The target is a ketosteroid isomerase from Oscillatoriophycideae.

Target sequence: MSPTEIEQLLIQYYHQVATLNPENWLQTFAEDALVYDPVGKPPLNVQQDAHKFFEILSKFYDKLDVTPEKIFVAGHAAAVNWKMNVVTKNGRTAEAEGIAIIEFNEAGKIQKLQSYWDEAAMKAKLMG

Starting binder: MASRSGLTLKELEELAKEMIEEAEEFAEENGDEMLQELVDALKDAGYSFIAKYPWVYDIVEILMAQVKKKKKKKKKKKKKKQ

All structures and changes in binding described here are a computational model's predictions, not measurements.

What does E37D do on the binder's second helix? The glutamate only grazes the target's K59. Predicted affinity holds steady, and the starting design remains the incumbent. The shorter aspartate keeps both the negative charge and the faint contact.

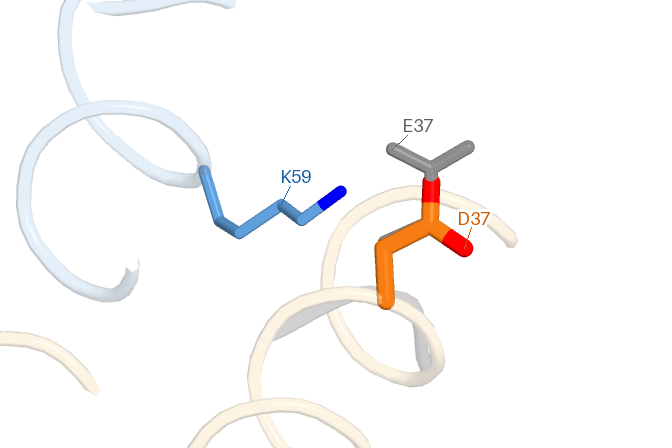
E37D near the target's K59, with the old side chain in gray, the new one in orange and target residues in blue. In every panel, a dashed line is a polar contact in that particular model; the text follows the consensus of the predictions, so the two can differ.

How does L42I fare on the same helix, where leucine rests against the target's I56? Predicted affinity hardly moves, so leucine stays. Isoleucine meets I56 too, suggesting that either hydrophobic shape serves.

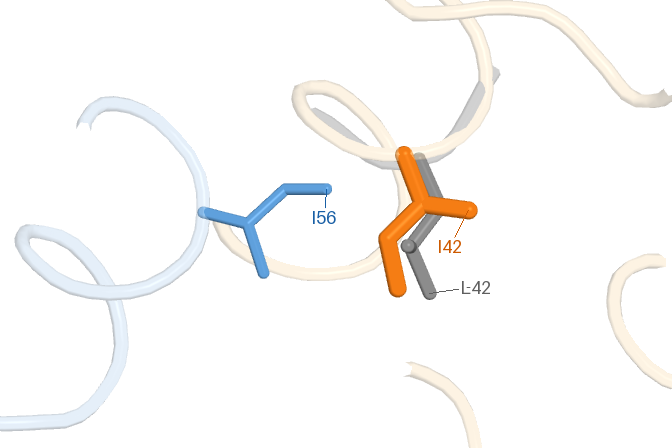
L42I beside the target's I56.

What about K52R in the binder's third helix? This lysine hydrogen-bonds to the target's Q48 and forms a salt bridge with its D49. Predicted affinity rises, and the candidate becomes the incumbent. Arginine keeps the bridge, gives up Q48 and sits near the target's own K52, a like charge. The binder's Y53 also gains contact with the target's F53, which may matter more than the arginine's own partners.

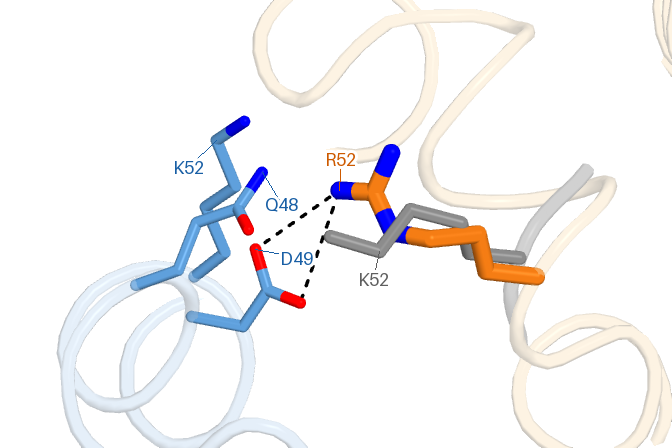
K52R with the target's Q48, D49 and K52.

What follows from R52N, at the arginine now paired with the target's D49? Predicted affinity is about the same, and arginine is retained. Asparagine has no lasting contact with the target, so the salt bridge seems dispensable and is unlikely to explain the previous gain.

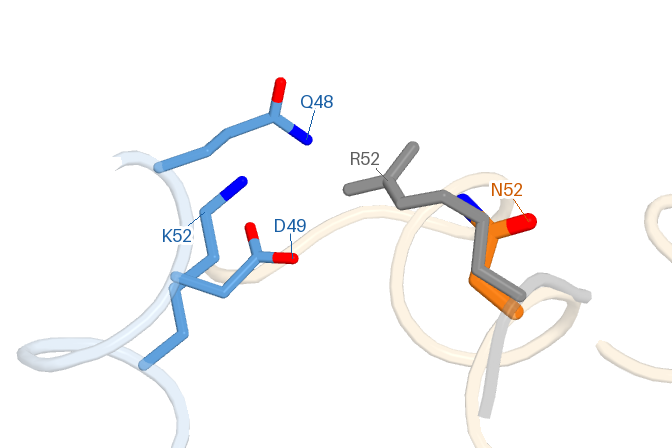
R52N with the target's Q48, D49 and K52.

How does the binder's fourth helix take E61L, which replaces a glutamate salt-bridged to the target's K123? The model sees little change in affinity, and the incumbent stands. Leucine just brushes the target's M127. Added contacts from the binder's M34 and Q66 may compensate, or the bridge may be worth little.

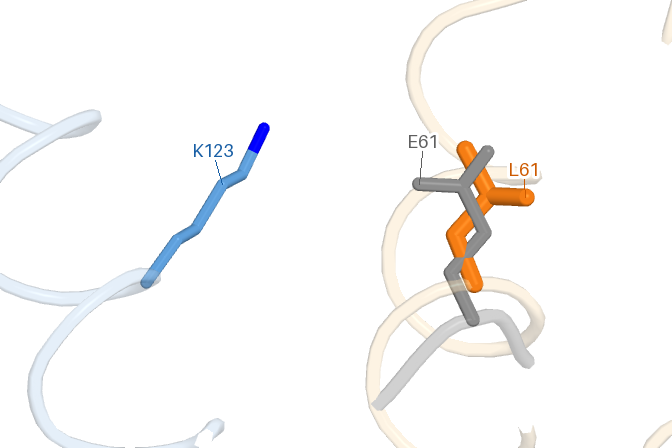
E61L beside the target's K123.

And A65S, further along that helix, where alanine lies against the target's M127? Predicted affinity falls, so alanine stays. Serine still touches M127, but the binder's Y53 loses contact with the target's F53. A polar hydroxyl probably suits methionine less well than a plain methyl group, and serine is also a poorer helix former.

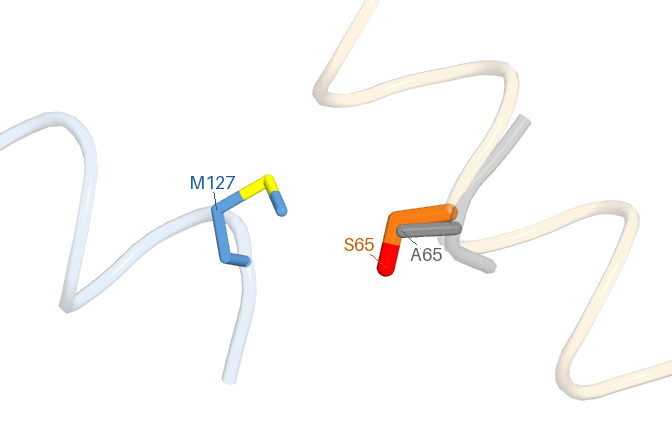
A65S against the target's M127.

What happens when E37Q and K69G come together? The binder's E37 skims the target's K59, while its K69 hydrogen-bonds to the backbone of the target's G128, near the positive R92. The pair lowers predicted affinity and is dropped. Glutamine keeps the faint K59 contact, and glycine holds nothing. A lost hydrogen bond and a floppier helix are plausible causes, though this candidate cannot separate the substitutions.

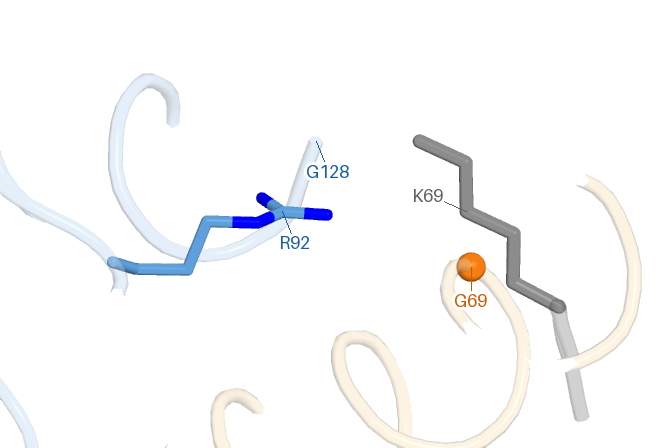
K69G with the target's R92 and G128.

What does P54S bring to the start of the binder's fourth helix? In the incumbent, this proline has no steady partner on the target. Up goes predicted affinity, making this candidate the new incumbent. Serine hydrogen-bonds to K41 in a target loop, and the binder's A41 picks up contact with the target's K59. The likely benefit is a small polar group where proline offered none, perhaps helped by a freer backbone.

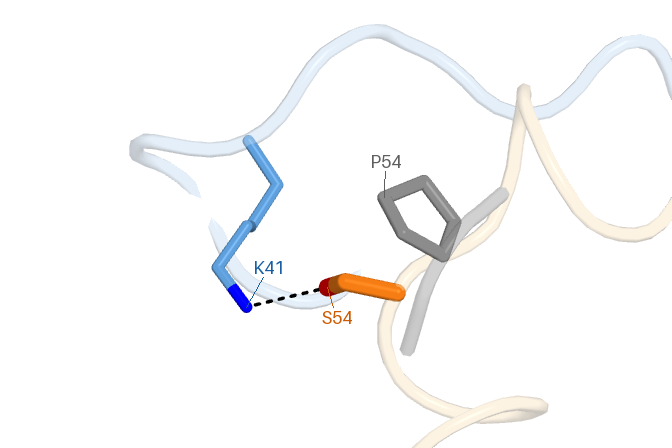
P54S beside the target's K41.

How does A45R play out in the binder's second helix? The alanine nestles against the target's K52 and hydrogen-bonds to it through the backbone. Predicted affinity falls, and the substitution is discarded. Arginine still touches that lysine and adds a salt bridge to the target's E55, but the backbone bond disappears. A small residue may allow a close approach that is worth more than the new charge pair.

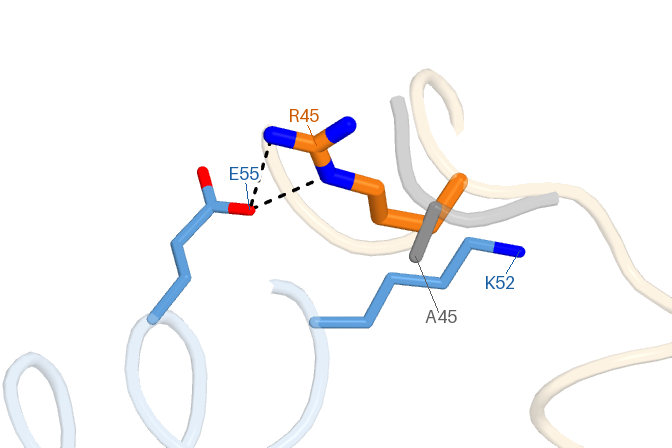
A45R with the target's K52 and E55.

What is the effect of Q66H in the binder's fourth helix? The glutamine lies against the target's N90 and R92, hydrogen-bonding to R92 and the backbones of L126 and M127. Predicted affinity stays level, as does the choice of incumbent. Histidine keeps only N90, while the binder's L63 gains contact with the target's F60 and N90. The glutamine's hydrogen bonds appear replaceable.

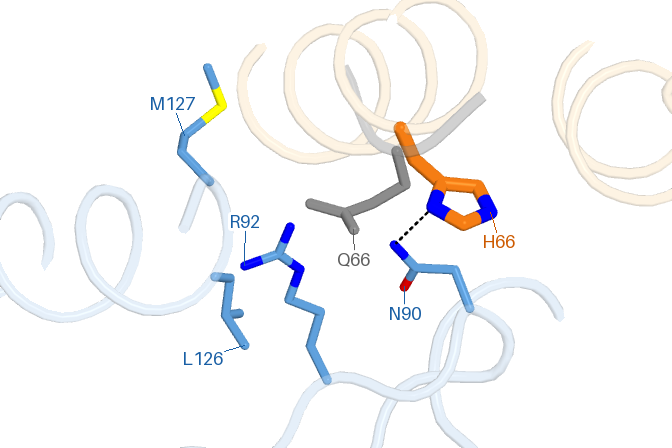
Q66H among the target's N90, R92, L126 and M127.

What comes of I59W, on the same helix, where isoleucine sits against the target's F60? Predicted affinity drops, and isoleucine is kept. Tryptophan spreads across the target's F53, I56, L57, F60 and Y61, but the binder's A41 loses the target's K59 and its A45 loses the backbone bond. The large ring may be nudging the neighboring helix out of place, so broader contact need not mean a better fit.

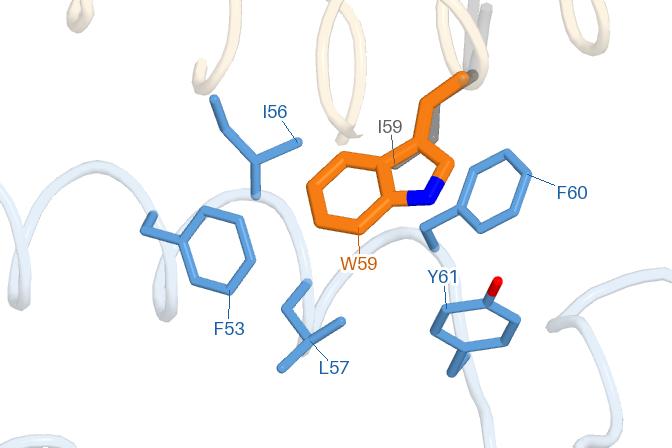
I59W with the target's F53, I56, L57, F60 and Y61.

How about L63N, a helical turn later, where leucine scarcely reaches the target's N90? The candidate has lower predicted affinity and is set aside. Asparagine hydrogen-bonds to N90 and touches the target's F60, while the binder's A41 loses the target's K59. Placing an amide beside an aromatic ring may cost more than the bond returns, and leucine probably supports the helix better.

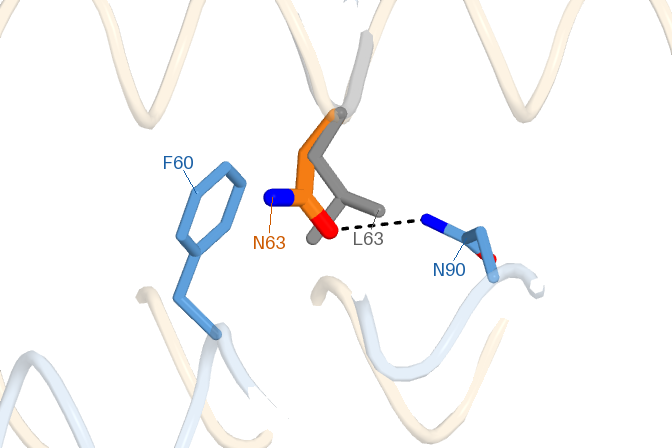
L63N with the target's F60 and N90.

What does Y53N do in the loop between the binder's third and fourth helices? Tyrosine contacts the target's L44, D49 and F53 and hydrogen-bonds to D49 and the N45 backbone. Predicted affinity is essentially unchanged, and tyrosine stays. Asparagine preserves the D49 bond and the F53 contact, which may be the parts that count.

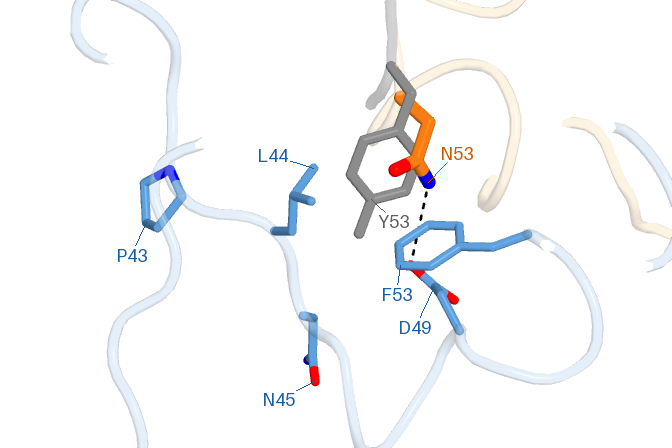
Y53N with the target's P43, L44, N45, D49 and F53.

Does K74Q, in the lysine-rich end of the binder's fourth helix, make a difference? The lysine has no regular contact with the target. Predicted affinity barely shifts, leaving the incumbent in place. Glutamine finds no partner either, as expected for a position outside the interface.

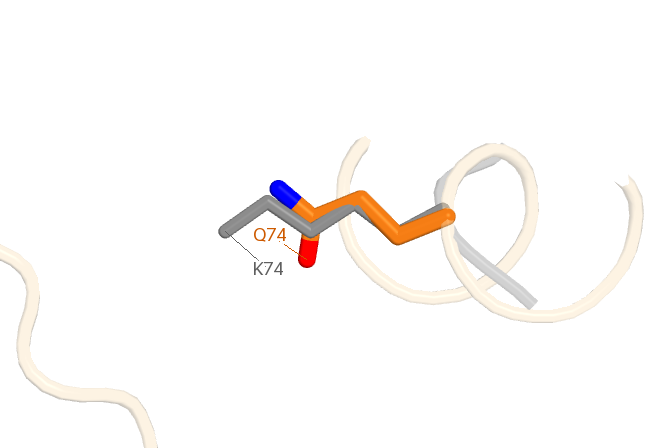
K74Q, with no target residue close enough to draw.

What do A41D and D58P do in combination? The binder's A41 rests on the target's K59, and its D58 lies against the target's K123 in a salt bridge, near the negative E119. Predicted affinity falls sharply, and neither is kept. The new aspartate pairs with K59, but proline makes no steady contact and the binder shifts position, its L42 leaving the target's I56 and its M34 leaving K89 and N90. Proline could well distort the fourth helix, although neither substitution is tested alone.

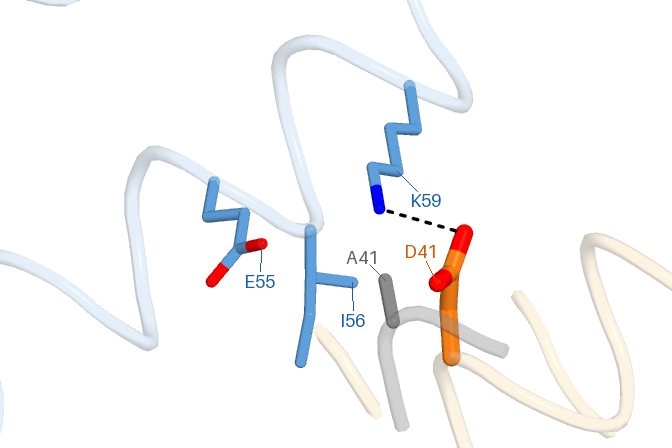
A41D with the target's E55, I56 and K59.

What does E37Q do by itself, at the glutamate that grazes the target's K59? There is no real change in predicted affinity, and glutamate remains. Glutamine touches K59 just as lightly, so the charge seems optional. This points to K69G as the likelier cause of the earlier pair's loss, though the incumbent has changed since.

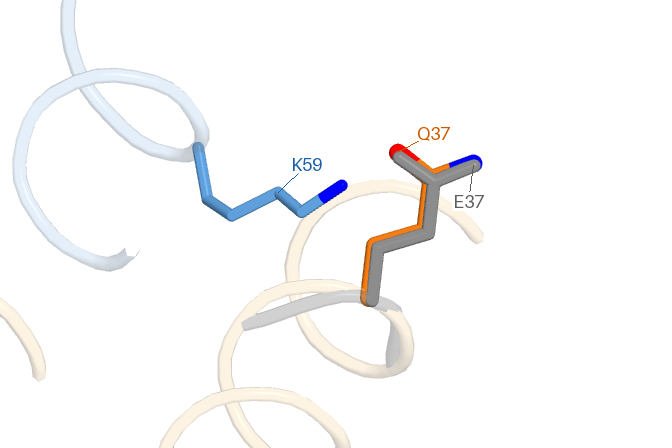
E37Q near the target's K59.

What about F49E in the binder's third helix? The phenylalanine fits against D49, K52, F53 and I56 along a target helix. Predicted affinity plunges, so phenylalanine stays. Glutamate retains only a glancing contact with the target's K52, and the binder's R52 loses its bridge to D49. The substitution probably removes a hydrophobic anchor while bringing a negative charge too near the target's aspartate.

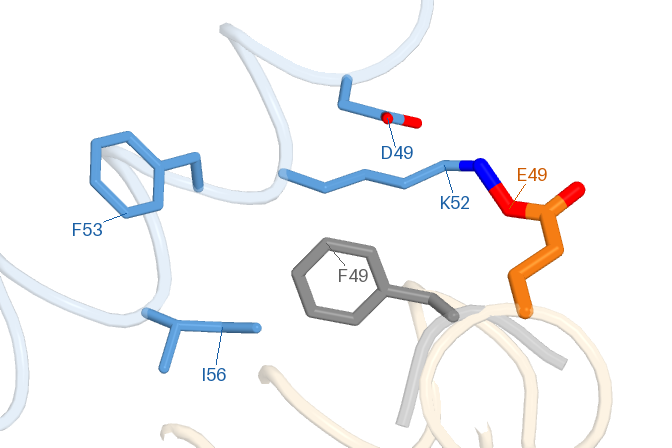
F49E with the target's D49, K52, F53 and I56.

How does E37S fare at the binder's light contact with the target's K59? It brings a steep fall in predicted affinity and is not carried forward. Serine hydrogen-bonds to K59, yet the binder's F49 loses the target's F53, and its Y53 loses the bond to the N45 backbone. Since aspartate and glutamine are tolerated, neither charge nor length alone accounts for this. The distant losses suggest altered seating, but the local contact does not explain why.

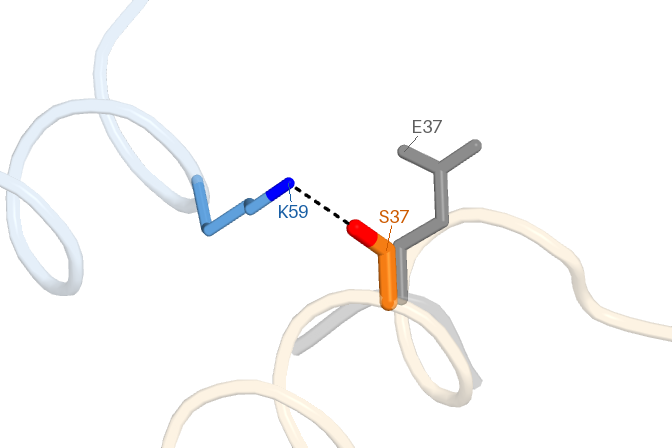
E37S near the target's K59.

What happens with M34E and Q66N together? M34, in the binder's second helix, lies on the target's K89 and N90. The binder's Q66 contacts the target's N90 and R92 and hydrogen-bonds to R92 and the L126 and M127 backbones. Predicted affinity rises, and this candidate takes over as incumbent. Glutamate keeps the K89 contact, while asparagine only brushes N90 and R92. The binder's E37 now forms a salt bridge with the target's K59 and its L38 meets K59 and F60, although its R52 bridge and A45 backbone bond are lost. An acid may suit this lysine-rich edge, or the second helix may settle better, but neither substitution can be credited alone.

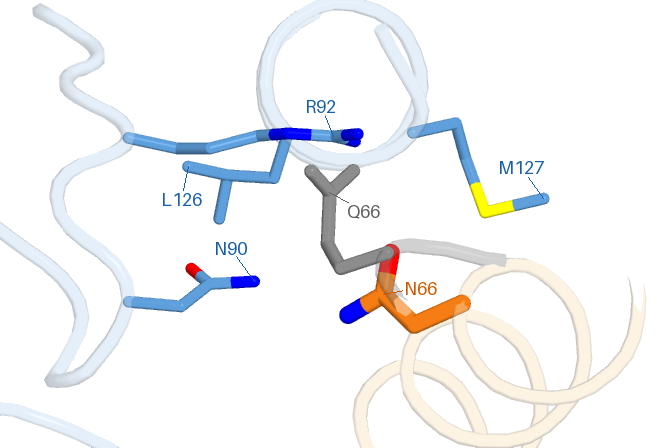
Q66N with the target's N90, R92, L126 and M127.

That candidate is the best overall. It carries M34E, K52R, P54S and Q66N, and its predicted affinity is far above the starting design's, with a confidently modelled interface.

Final binder: MASRSGLTLKELEELAKEMIEEAEEFAEENGDEELQELVDALKDAGYSFIARYSWVYDIVEILMANVKKKKKKKKKKKKKKQ

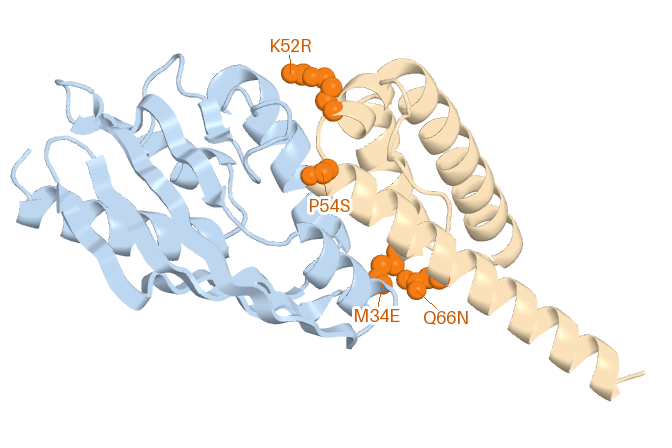
The final complex, with the target in pale blue, the binder in pale orange and side chains that differ from the start as orange spheres.

For this target, the predictions favor hydrophobic coverage of the helix bearing F53, I56 and F60. The binder's F49 is the clearest anchor, with leucine or isoleucine at 42 and isoleucine rather than tryptophan at 59. In the final model, the binder's W55 reaches the target's F53, L57, L64, M84 and W117, and its I62 covers F60, L126 and M127, though neither position was varied.

Around that core, the predictions favor alanine at binder positions 45 and 65, leucine at 63, and serine at 54, whose hydrogen bond goes to the target's E119 in the final model. Acids at 34 and 37 face the target's K89 and K59 in the best design, while positions 52, 53, 61 and 66 allow some latitude.

The changes to avoid are an acid at 49, serine at 37 and, less certainly, glycine at 69 or the pairing of aspartate at 41 with proline at 58. A new salt bridge or hydrogen bond is no guarantee of higher predicted affinity, especially when it comes at the expense of the existing fit.